# Nanobody design against an Actinomadura acyl carrier protein

A phenylalanine surrounded by acidic side chains marks the helical site studied here, on an acyl carrier protein from Actinomadura. The binder was a 118-residue nanobody (VHH). All structures and binding effects below are computed predictions, not laboratory measurements.

Target sequence: MEVSETQVLQGIGEIVEDIIGVPADGLTLDTHLVDDRGLDSLAMVELGFALEDRFGVEIAEENIKDLVVVRDMVGYVLDRAARVAS

Starting binder: EVQLVESGGGLVQAGGSLRLSCAASGSYSFSGYSRWYRQAPGKQRELVASISRRGSTRYVDSVKGRFTISRDNAENTLYLQMNSLKPEDTAVYYCWDVDLGLGFPKYWGQGTQVTVSS

A model of the two together, with the target as the first chain:
């Protein structure tokens, strides 16, 4: 599966909306998932598991908790996806 | 010690149906992010389906429309309904759960064999 920045950004938005139970409109690469969208550490770990399932990647939960800026999360997912592609 | 135990596997003809169940031992409750995996002979274990804390479901493309993951909090049981089974669905099926409460420990079932004959 080819994975793009746009697809990952869209995926994060949809998953965040599922986690918090309200629309997650306007999510950008500069959005802070904790400060701007209120995700706690449990929610960040759940986001990681959902991203694994959505994009077919392996994500280490110890790394995901610290990736609170969307740009960093997108970069992480893209890097993991590139390792799976062959 | 927490153990997850799958049941409901077996031999079934192509086009048939099976329902897998996954029960947790002791006081453990399914409350987090749950998954079913499968592993066919000679292949790596693969995700089949997942269900989120709020109940949103995801499926791998090869089973979408045929399999349904569900969780019954009252019975504390995770299910996988498998319809329109194909020989390529033959595998050992594992349930998986993470405790989102403390430390995020992950638990695996021992697996149940599903064999689909043509």
């Amino acid at each position: 599966m080819e994975v793009s920045e746009t697809q990952v950004l869209q995926g994060i938005g949809e998953i965040v909306e599922d986690i918090i139970g309200v629309p997650a409109d306007g999510l950008t690469l500069d959005t802070h998932l904790v400060d701007d969208r209120g995700l706690d550490s449990l929610a960040m770990v759940e986001l990681g598991f959902a991203l694994e399932d959505r994009f077919g990647v392996e994500i280490a939960e110890e790394n995901i908790k610290d990736l609170v800026v969307v740009r960093d999360m997108v970069g992480y997912v893209l890097d993991r996806a590139a390792r799976v592609a062959s | 010690e927490v153990q997850l135990v799958e049941s409901g596997g077996g031999l079934v003809q192509a086009g048939g149906s099976l329902r897998l169940s996954c029960a947790a031992s002791g006081s453990y409750s399914f409350s987090g992010y749950s998954r079913w995996y499968r592993q066919a002979p000679g292949k790596q274990r693969e995700l089949v389906a997942s269900i989120s804390r709020r109940g949103s479901t995801r499926y791998v493309d090869s089973v979408k429309g045929r399999f349904t993951i569900s969780r019954d909090n009252a019975e504390n049981t995770l299910y996988l309904q498998m319809n329109s089974l194909k020989p390529e669905d033959t595998a050992v099926y594992y349930c998986w759960d993470v405790d989102l409460g403390l430390g995020f420990p992950k638990y695996w079932g021992q697996g149940t064999q599903v064999t689909v004959s043509s």

Residues are numbered sequentially along each chain, not by an antibody scheme. Each round edited the reference, meaning the best design so far, and was compared with it. Target residues are labelled as such, and all others belong to the binder.

## Round 1

Tyr33Arg/Lys106Leu sent predicted binding sharply downward. In CDR1, Tyr33 had rested against target Glu46, Phe49 and Ala50 and hydrogen-bonded to target Asp53. In CDR3, Lys106 had lain on target Phe49 and formed a salt bridge with target Glu61, which leucine cannot do. The variant had no reliable modelled pose, and the starting design remained the reference.

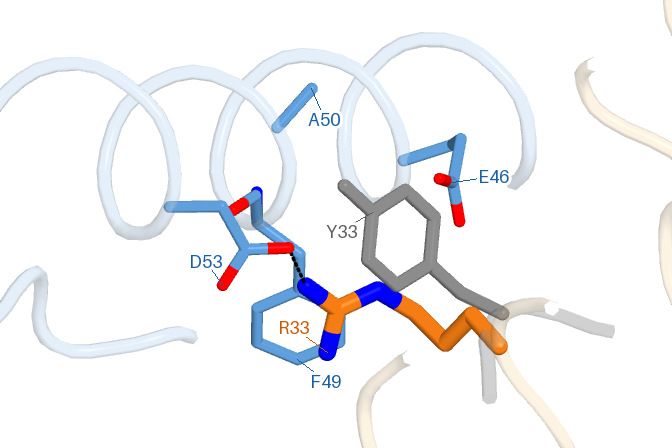
Tyr33Arg, with the old side chain in gray, the new one in orange, and target Glu46, Phe49, Ala50 and Asp53 in blue. Only one of the repeated predictions is pictured each time, with dashes for its possible hydrogen bonds; the description keeps to bonds found in a majority of the models.

## Round 2

The Arg35Lys/Leu100Asn substitutions greatly reduced predicted affinity and were dropped. Arg35 in CDR1 had bridged target Glu52 and Asp53 while hydrogen-bonding to the backbone of target Phe49. Lysine keeps the charge but lacks arginine's forked tip, and asparagine is a polar replacement for a CDR3 leucine that touched target Leu42. Either loss could explain why the binder could not be placed confidently.

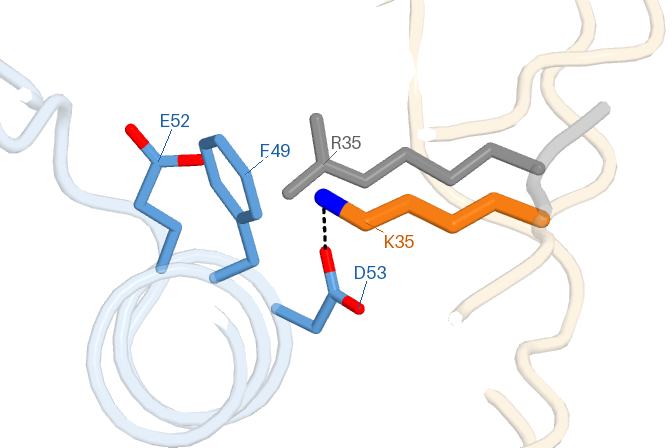
Arg35Lys with target Phe49, Glu52 and Asp53.

## Round 3

When Tyr33Phe/Arg54Thr/Phe104Gln was made, modelled binding fell steeply, with no dependable pose. Position 33 lost its hydrogen-bonding hydroxyl. Arg54 in CDR2 had bonded to the backbone of target Asp18 and leaned on target Ile19, while Phe104 in CDR3 had covered target Leu42 and Val45, a hydrophobic patch probably ill suited to glutamine. The reference stood.

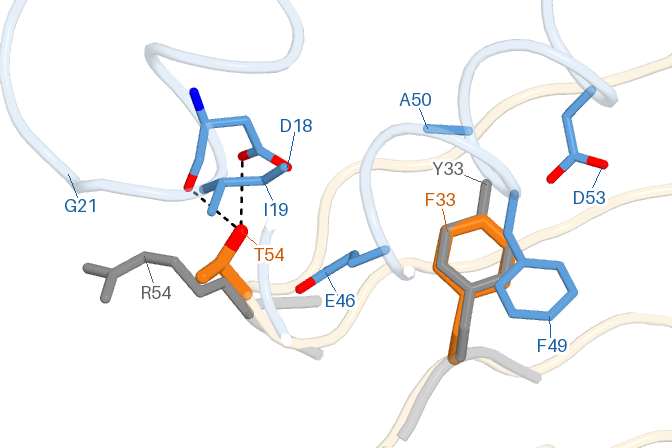
Tyr33Phe/Arg54Thr with target Asp18, Ile19, Glu46, Phe49 and Asp53.

## Round 4

Our model estimated that Ser31Thr/Gly55Arg/Leu100Tyr greatly diminished binding, so it was discarded. Only Leu100 had made a steady contact, with target Leu42. Tyrosine may have been too bulky there, though replacing Gly55 could also have strained CDR2. No trustworthy pose emerged to settle the question.

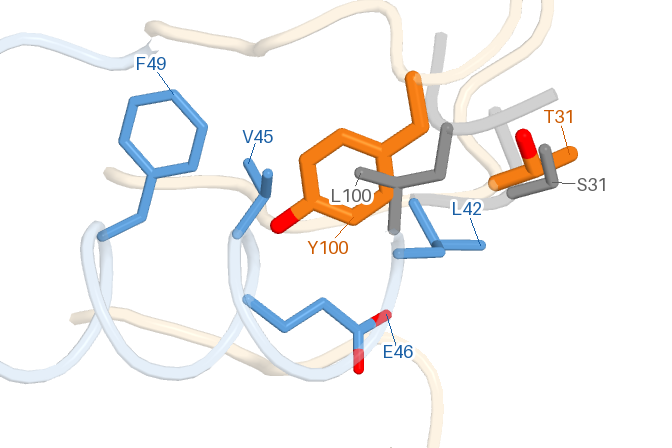
Leu100Tyr/Ser31Thr with target Leu42, Val45, Glu46 and Phe49.

## Round 5

Arg54Leu/Ser56Arg/Lys106Tyr made predicted binding much weaker and was not kept. It removed the positive side chains near target Asp18 and Glu61. A new arginine at CDR2 position 56, where serine had only grazed target Asp18, apparently did not compensate, and the binding geometry was left uncertain.

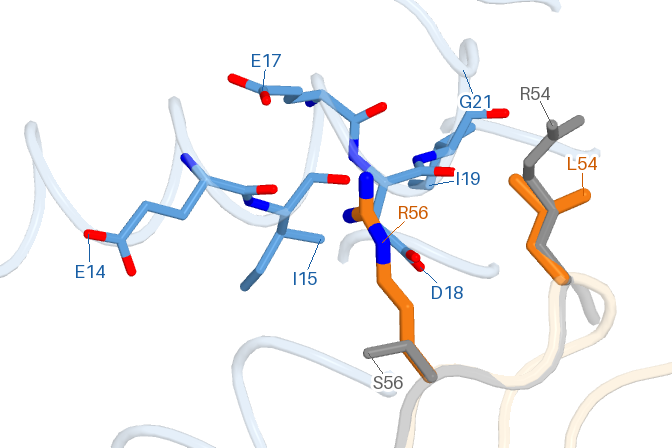
Arg54Leu/Ser56Arg overlaid on the earlier pose, with target Glu17, Asp18 and Ile19.

## Round 6

Bearing Tyr33Trp/Arg58Tyr, the binder was predicted to bind more strongly, and it became the reference. Trp33 kept the contacts with target Glu46, Phe49 and Ala50 and the hydrogen bond to target Asp53, as suits a broad ring with an NH donor. In CDR2, Arg58 had sat close to the like-charged target Arg54, whereas Tyr58 packed against both that residue and target Asp53.

Better packing and relief of repulsion may both have helped, but the edits were not separated. The gain came despite lost hydrogen bonds from Ser52 and Arg54 to target Asp18, and from the Arg53 backbone to target Glu46.

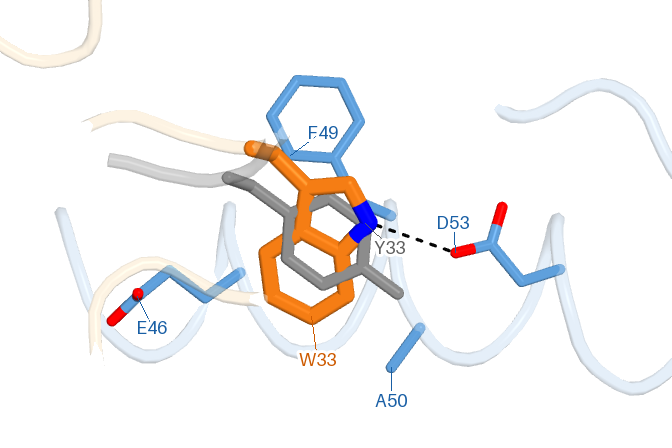
Tyr33Trp with target Glu46, Phe49, Ala50 and Asp53.

## Round 7

Trp33Met/Ser50Glu/Ser52Phe left predicted binding about level, so the reference stayed. Met33 preserved the packing, but neither it nor Glu50 retained a hydrogen bond to target Asp53. In CDR2, Ser52 had only brushed target Asp18, while Phe52 also reached target Ile15, Ile19, Glu46 and Ala50.

Elsewhere, Tyr37 bonded to target Asp53 and Arg53 gained bonds to target Asp40 and Glu46. Arg35 lost target Glu52, Tyr58 lost target Asp53, and Trp96 left target Phe49. Gains and losses seem to have cancelled.

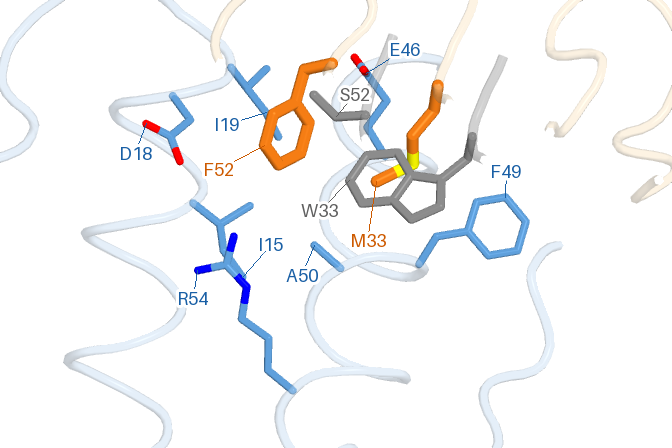
Trp33Met/Ser52Phe with target Ile15, Asp18, Ile19, Glu46, Phe49 and Ala50.

## Round 8

The Ser52Tyr/Tyr58Gln/Leu100Val substitutions sharply reduced computed affinity and were rejected without a credible pose. They put a large ring near target Asp18, removed the ring lying on target Asp53 and Arg54, and shortened a leucine that by then spanned target Leu42, Glu46 and Phe49. Lost packing is a plausible cause.

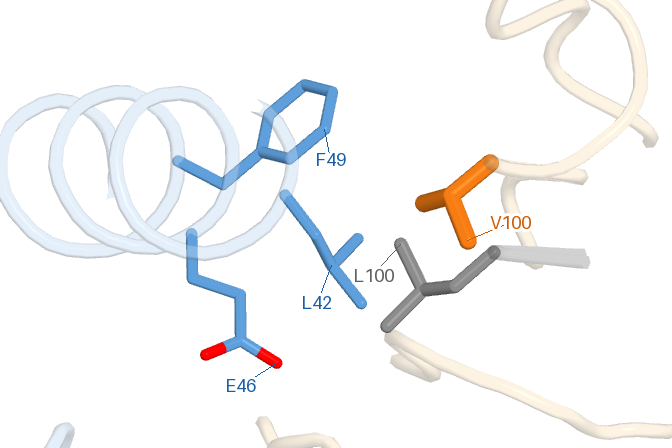
Leu100Val with target Leu42, Glu46 and Phe49.

## Round 9

With Leu100Val/Phe104Met in place, predicted binding went far down, and the reference was retained. Val100 still touched target Leu42 but no longer reached target Glu46 or Phe49, suggesting that leucine's length mattered. Met104 met target Val45 as phenylalanine had, though losing the ring may also have contributed.

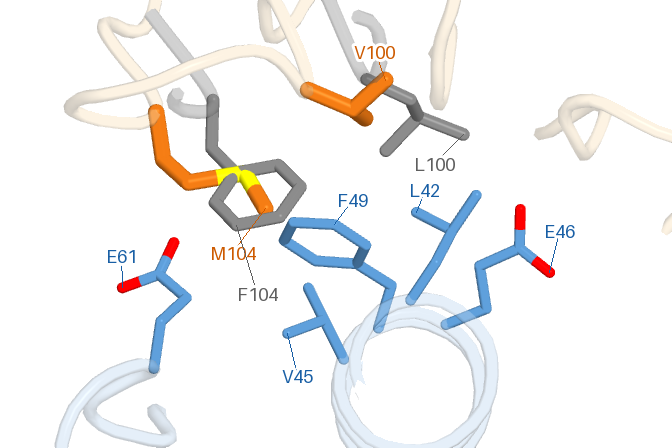
Leu100Val/Phe104Met with target Leu42, Val45, Glu46, Phe49 and Glu61.

## Round 10

Our model estimated that Arg35Pro/Ser56Pro severely diminished binding, and it was set aside. Proline can replace neither Arg35's salt bridges to target Glu52 and Asp53 nor the hydrogen bond Ser56 made to target Asp18 in this reference. It may also have distorted the backbone, but no firm pose was available to check.

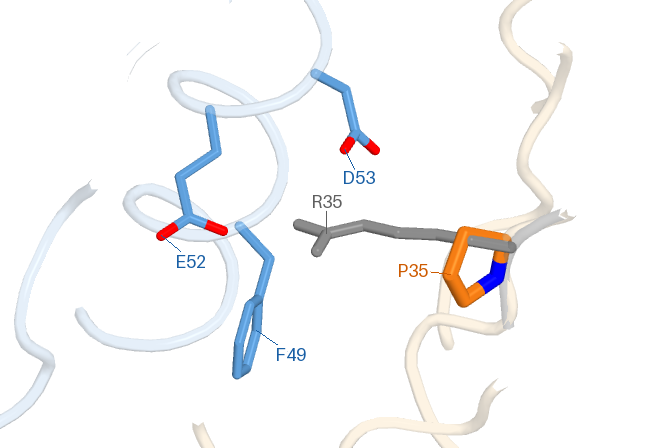
Arg35Pro overlaid on the earlier pose, with target Phe49, Glu52 and Asp53.

## Round 11

Arg53Trp/Ser56Asn made modelled binding far weaker and was not carried forward. Trp53 in CDR2 merely rested on target Glu46, where arginine had formed a salt bridge. Asn56 only skimmed target Asp18, where serine had hydrogen-bonded. Weakening both polar links together probably hurt on this acidic surface.

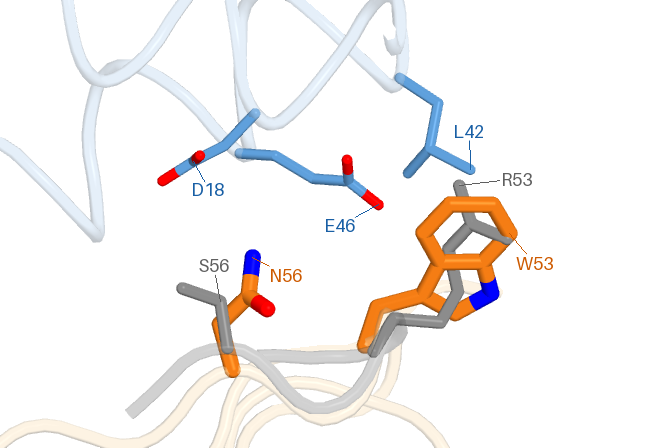
Arg53Trp/Ser56Asn with target Asp18, Leu42 and Glu46.

## Round 12

Bearing Ser56Asp/Lys106Gln, the binder was expected to bind much less strongly, and the reference held. The edits placed an acid where serine had bonded to target Asp18 and removed the charge paired with target Glu61. Both changes seem electrostatically unfavorable, although no convincing pose was found.

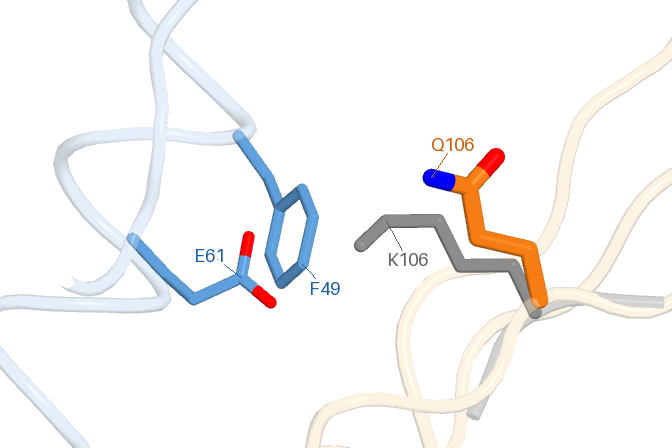
Lys106Gln overlaid on the earlier pose, with target Phe49 and Glu61.

## Round 13

Arg35Tyr/Phe104Met moved predicted binding steeply downward and was dropped. Tyrosine can donate a hydrogen bond but cannot form salt bridges with target Glu52 and Asp53. The ring over target Val45 was also removed, and the pose was too uncertain to apportion the loss.

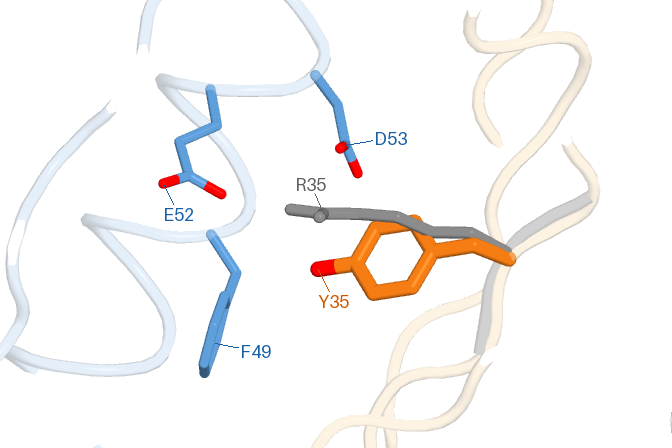
Arg35Tyr overlaid on the earlier pose, with target Phe49, Glu52 and Asp53.

## Round 14

The Tyr58Lys/Leu100Tyr/Lys106Glu substitutions greatly lowered predicted affinity, left no reliable pose, and were discarded. Lys58 returned a positive charge to the position beside target Arg54, and Glu106 put an acid where lysine had paired with target Glu61. Repulsion at either spot, or crowding of Tyr100 against target Leu42 and Phe49, could have been responsible.

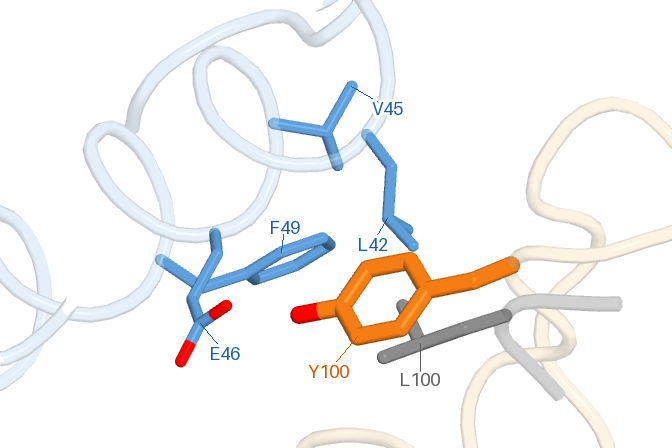
Leu100Tyr with target Leu42, Val45, Glu46 and Phe49.

## Round 15

When Trp33Gly/Arg54Ile was made, computed binding dropped heavily, and the reference stayed. Glycine removed the whole side chain covering target Glu46, Phe49 and Ala50, probably leaving a gap. Isoleucine's side chain could not reproduce Arg54's hydrogen bond, made in this reference to the backbone of target Ile19. The variant's placement was unresolved.

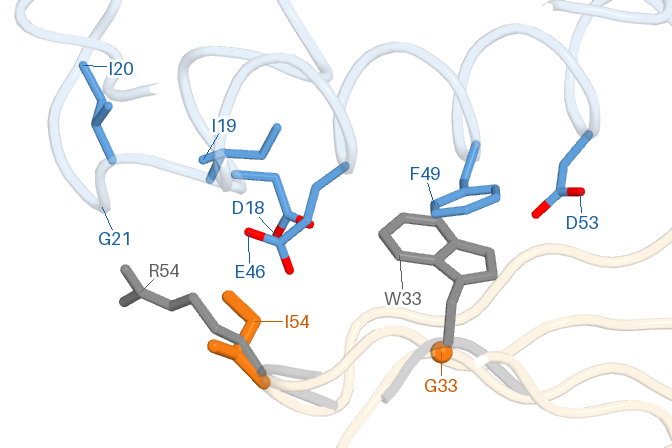
Trp33Gly/Arg54Ile overlaid on the earlier pose, with target Ile19, Glu46, Phe49 and Asp53.

## Round 16

Our model estimated that Arg35Met/Phe104Leu strongly diminished binding, and it was rejected with no secure pose. Methionine is long but offers no charge to target Glu52 and Asp53. Leucine stayed hydrophobic but gave up the flat ring that had met target Val45.

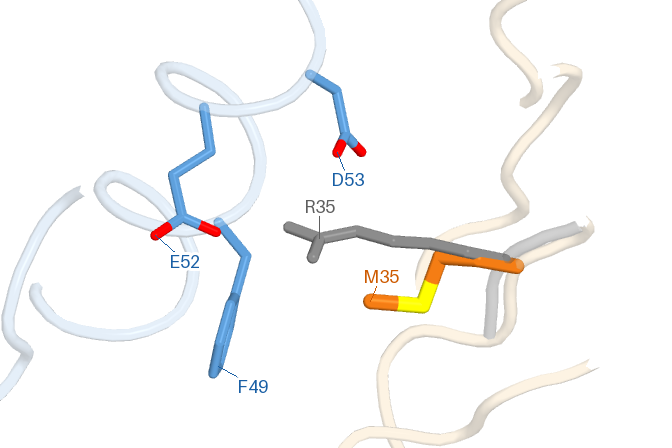
Arg35Met overlaid on the earlier pose, with target Phe49, Glu52 and Asp53.

## Round 17

Gly101Asp/Leu102Arg/Phe104Tyr made predicted binding stronger and became the reference. Tyr104 kept target Val45 and extended to target Glu61 and Lys65, a charged edge that plausibly suits a hydroxyl-bearing ring. Positions 101 and 102 made no steady target contact before or after, but may have reshaped CDR3, so tyrosine cannot take sole credit. Arg53 lost its salt bridge to target Glu46.

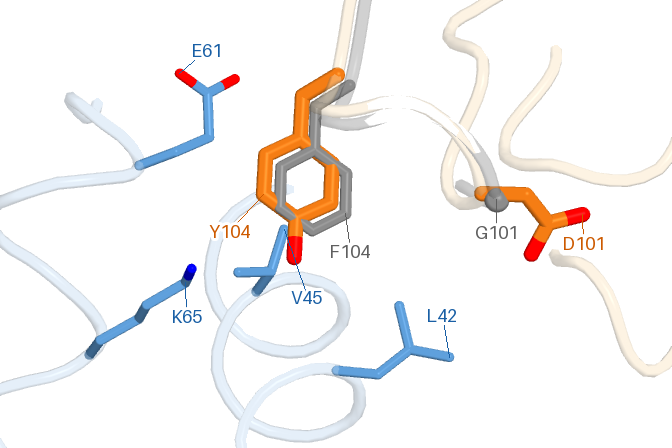
Phe104Tyr/Gly101Asp with target Leu42, Val45, Glu61 and Lys65.

## Final design

The best design carried Tyr33Trp/Arg58Tyr/Gly101Asp/Leu102Arg/Phe104Tyr. It was predicted to bind far better than the start, with moderate confidence in the interface.

Final sequence: EVQLVESGGGLVQAGGSLRLSCAASGSYSFSGWSRWYRQAPGKQRELVASISRRGSTYYVDSVKGRFTISRDNAENTLYLQMNSLKPEDTAVYYCWDVDLDRGYPKYWGQGTQVTVSS

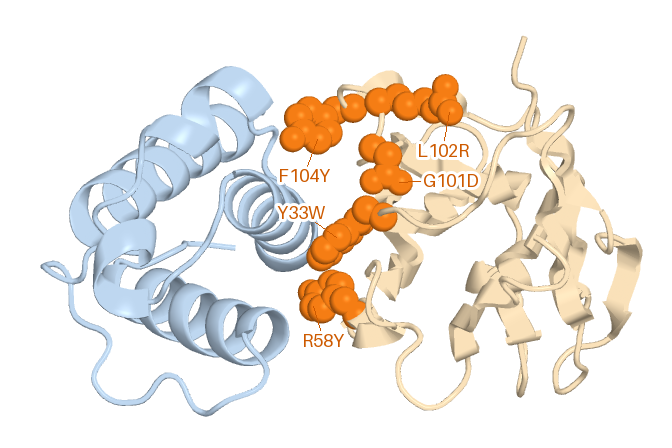
The whole final complex, with the target in pale blue, the binder in pale orange, and side chains that differ from the start as orange spheres.

## What the target wants

The predictions favored hydrophobic cover for target Phe49, supplied by Trp33, Trp96, Val98 and Leu100, with leucine also reaching target Leu42. They favored hydrogen-bond donors at target Asp53, here Trp33 and Ser50, with framework Leu47 packed alongside. Tyrosine suited position 58 beside target Arg54, and position 104 between target Val45, Glu61 and Lys65.

Positive side chains were favored opposite the acids. In the final model, Arg35 paired with target Glu52 and Asp53, Arg54 with target Glu46, and Lys106 with target Glu61.

The predictions argued against replacing those basic residues or Leu100, losing the ring at 104, or putting a positive charge at 58. Every round changed several residues, so these preferences remain inferences from combined edits.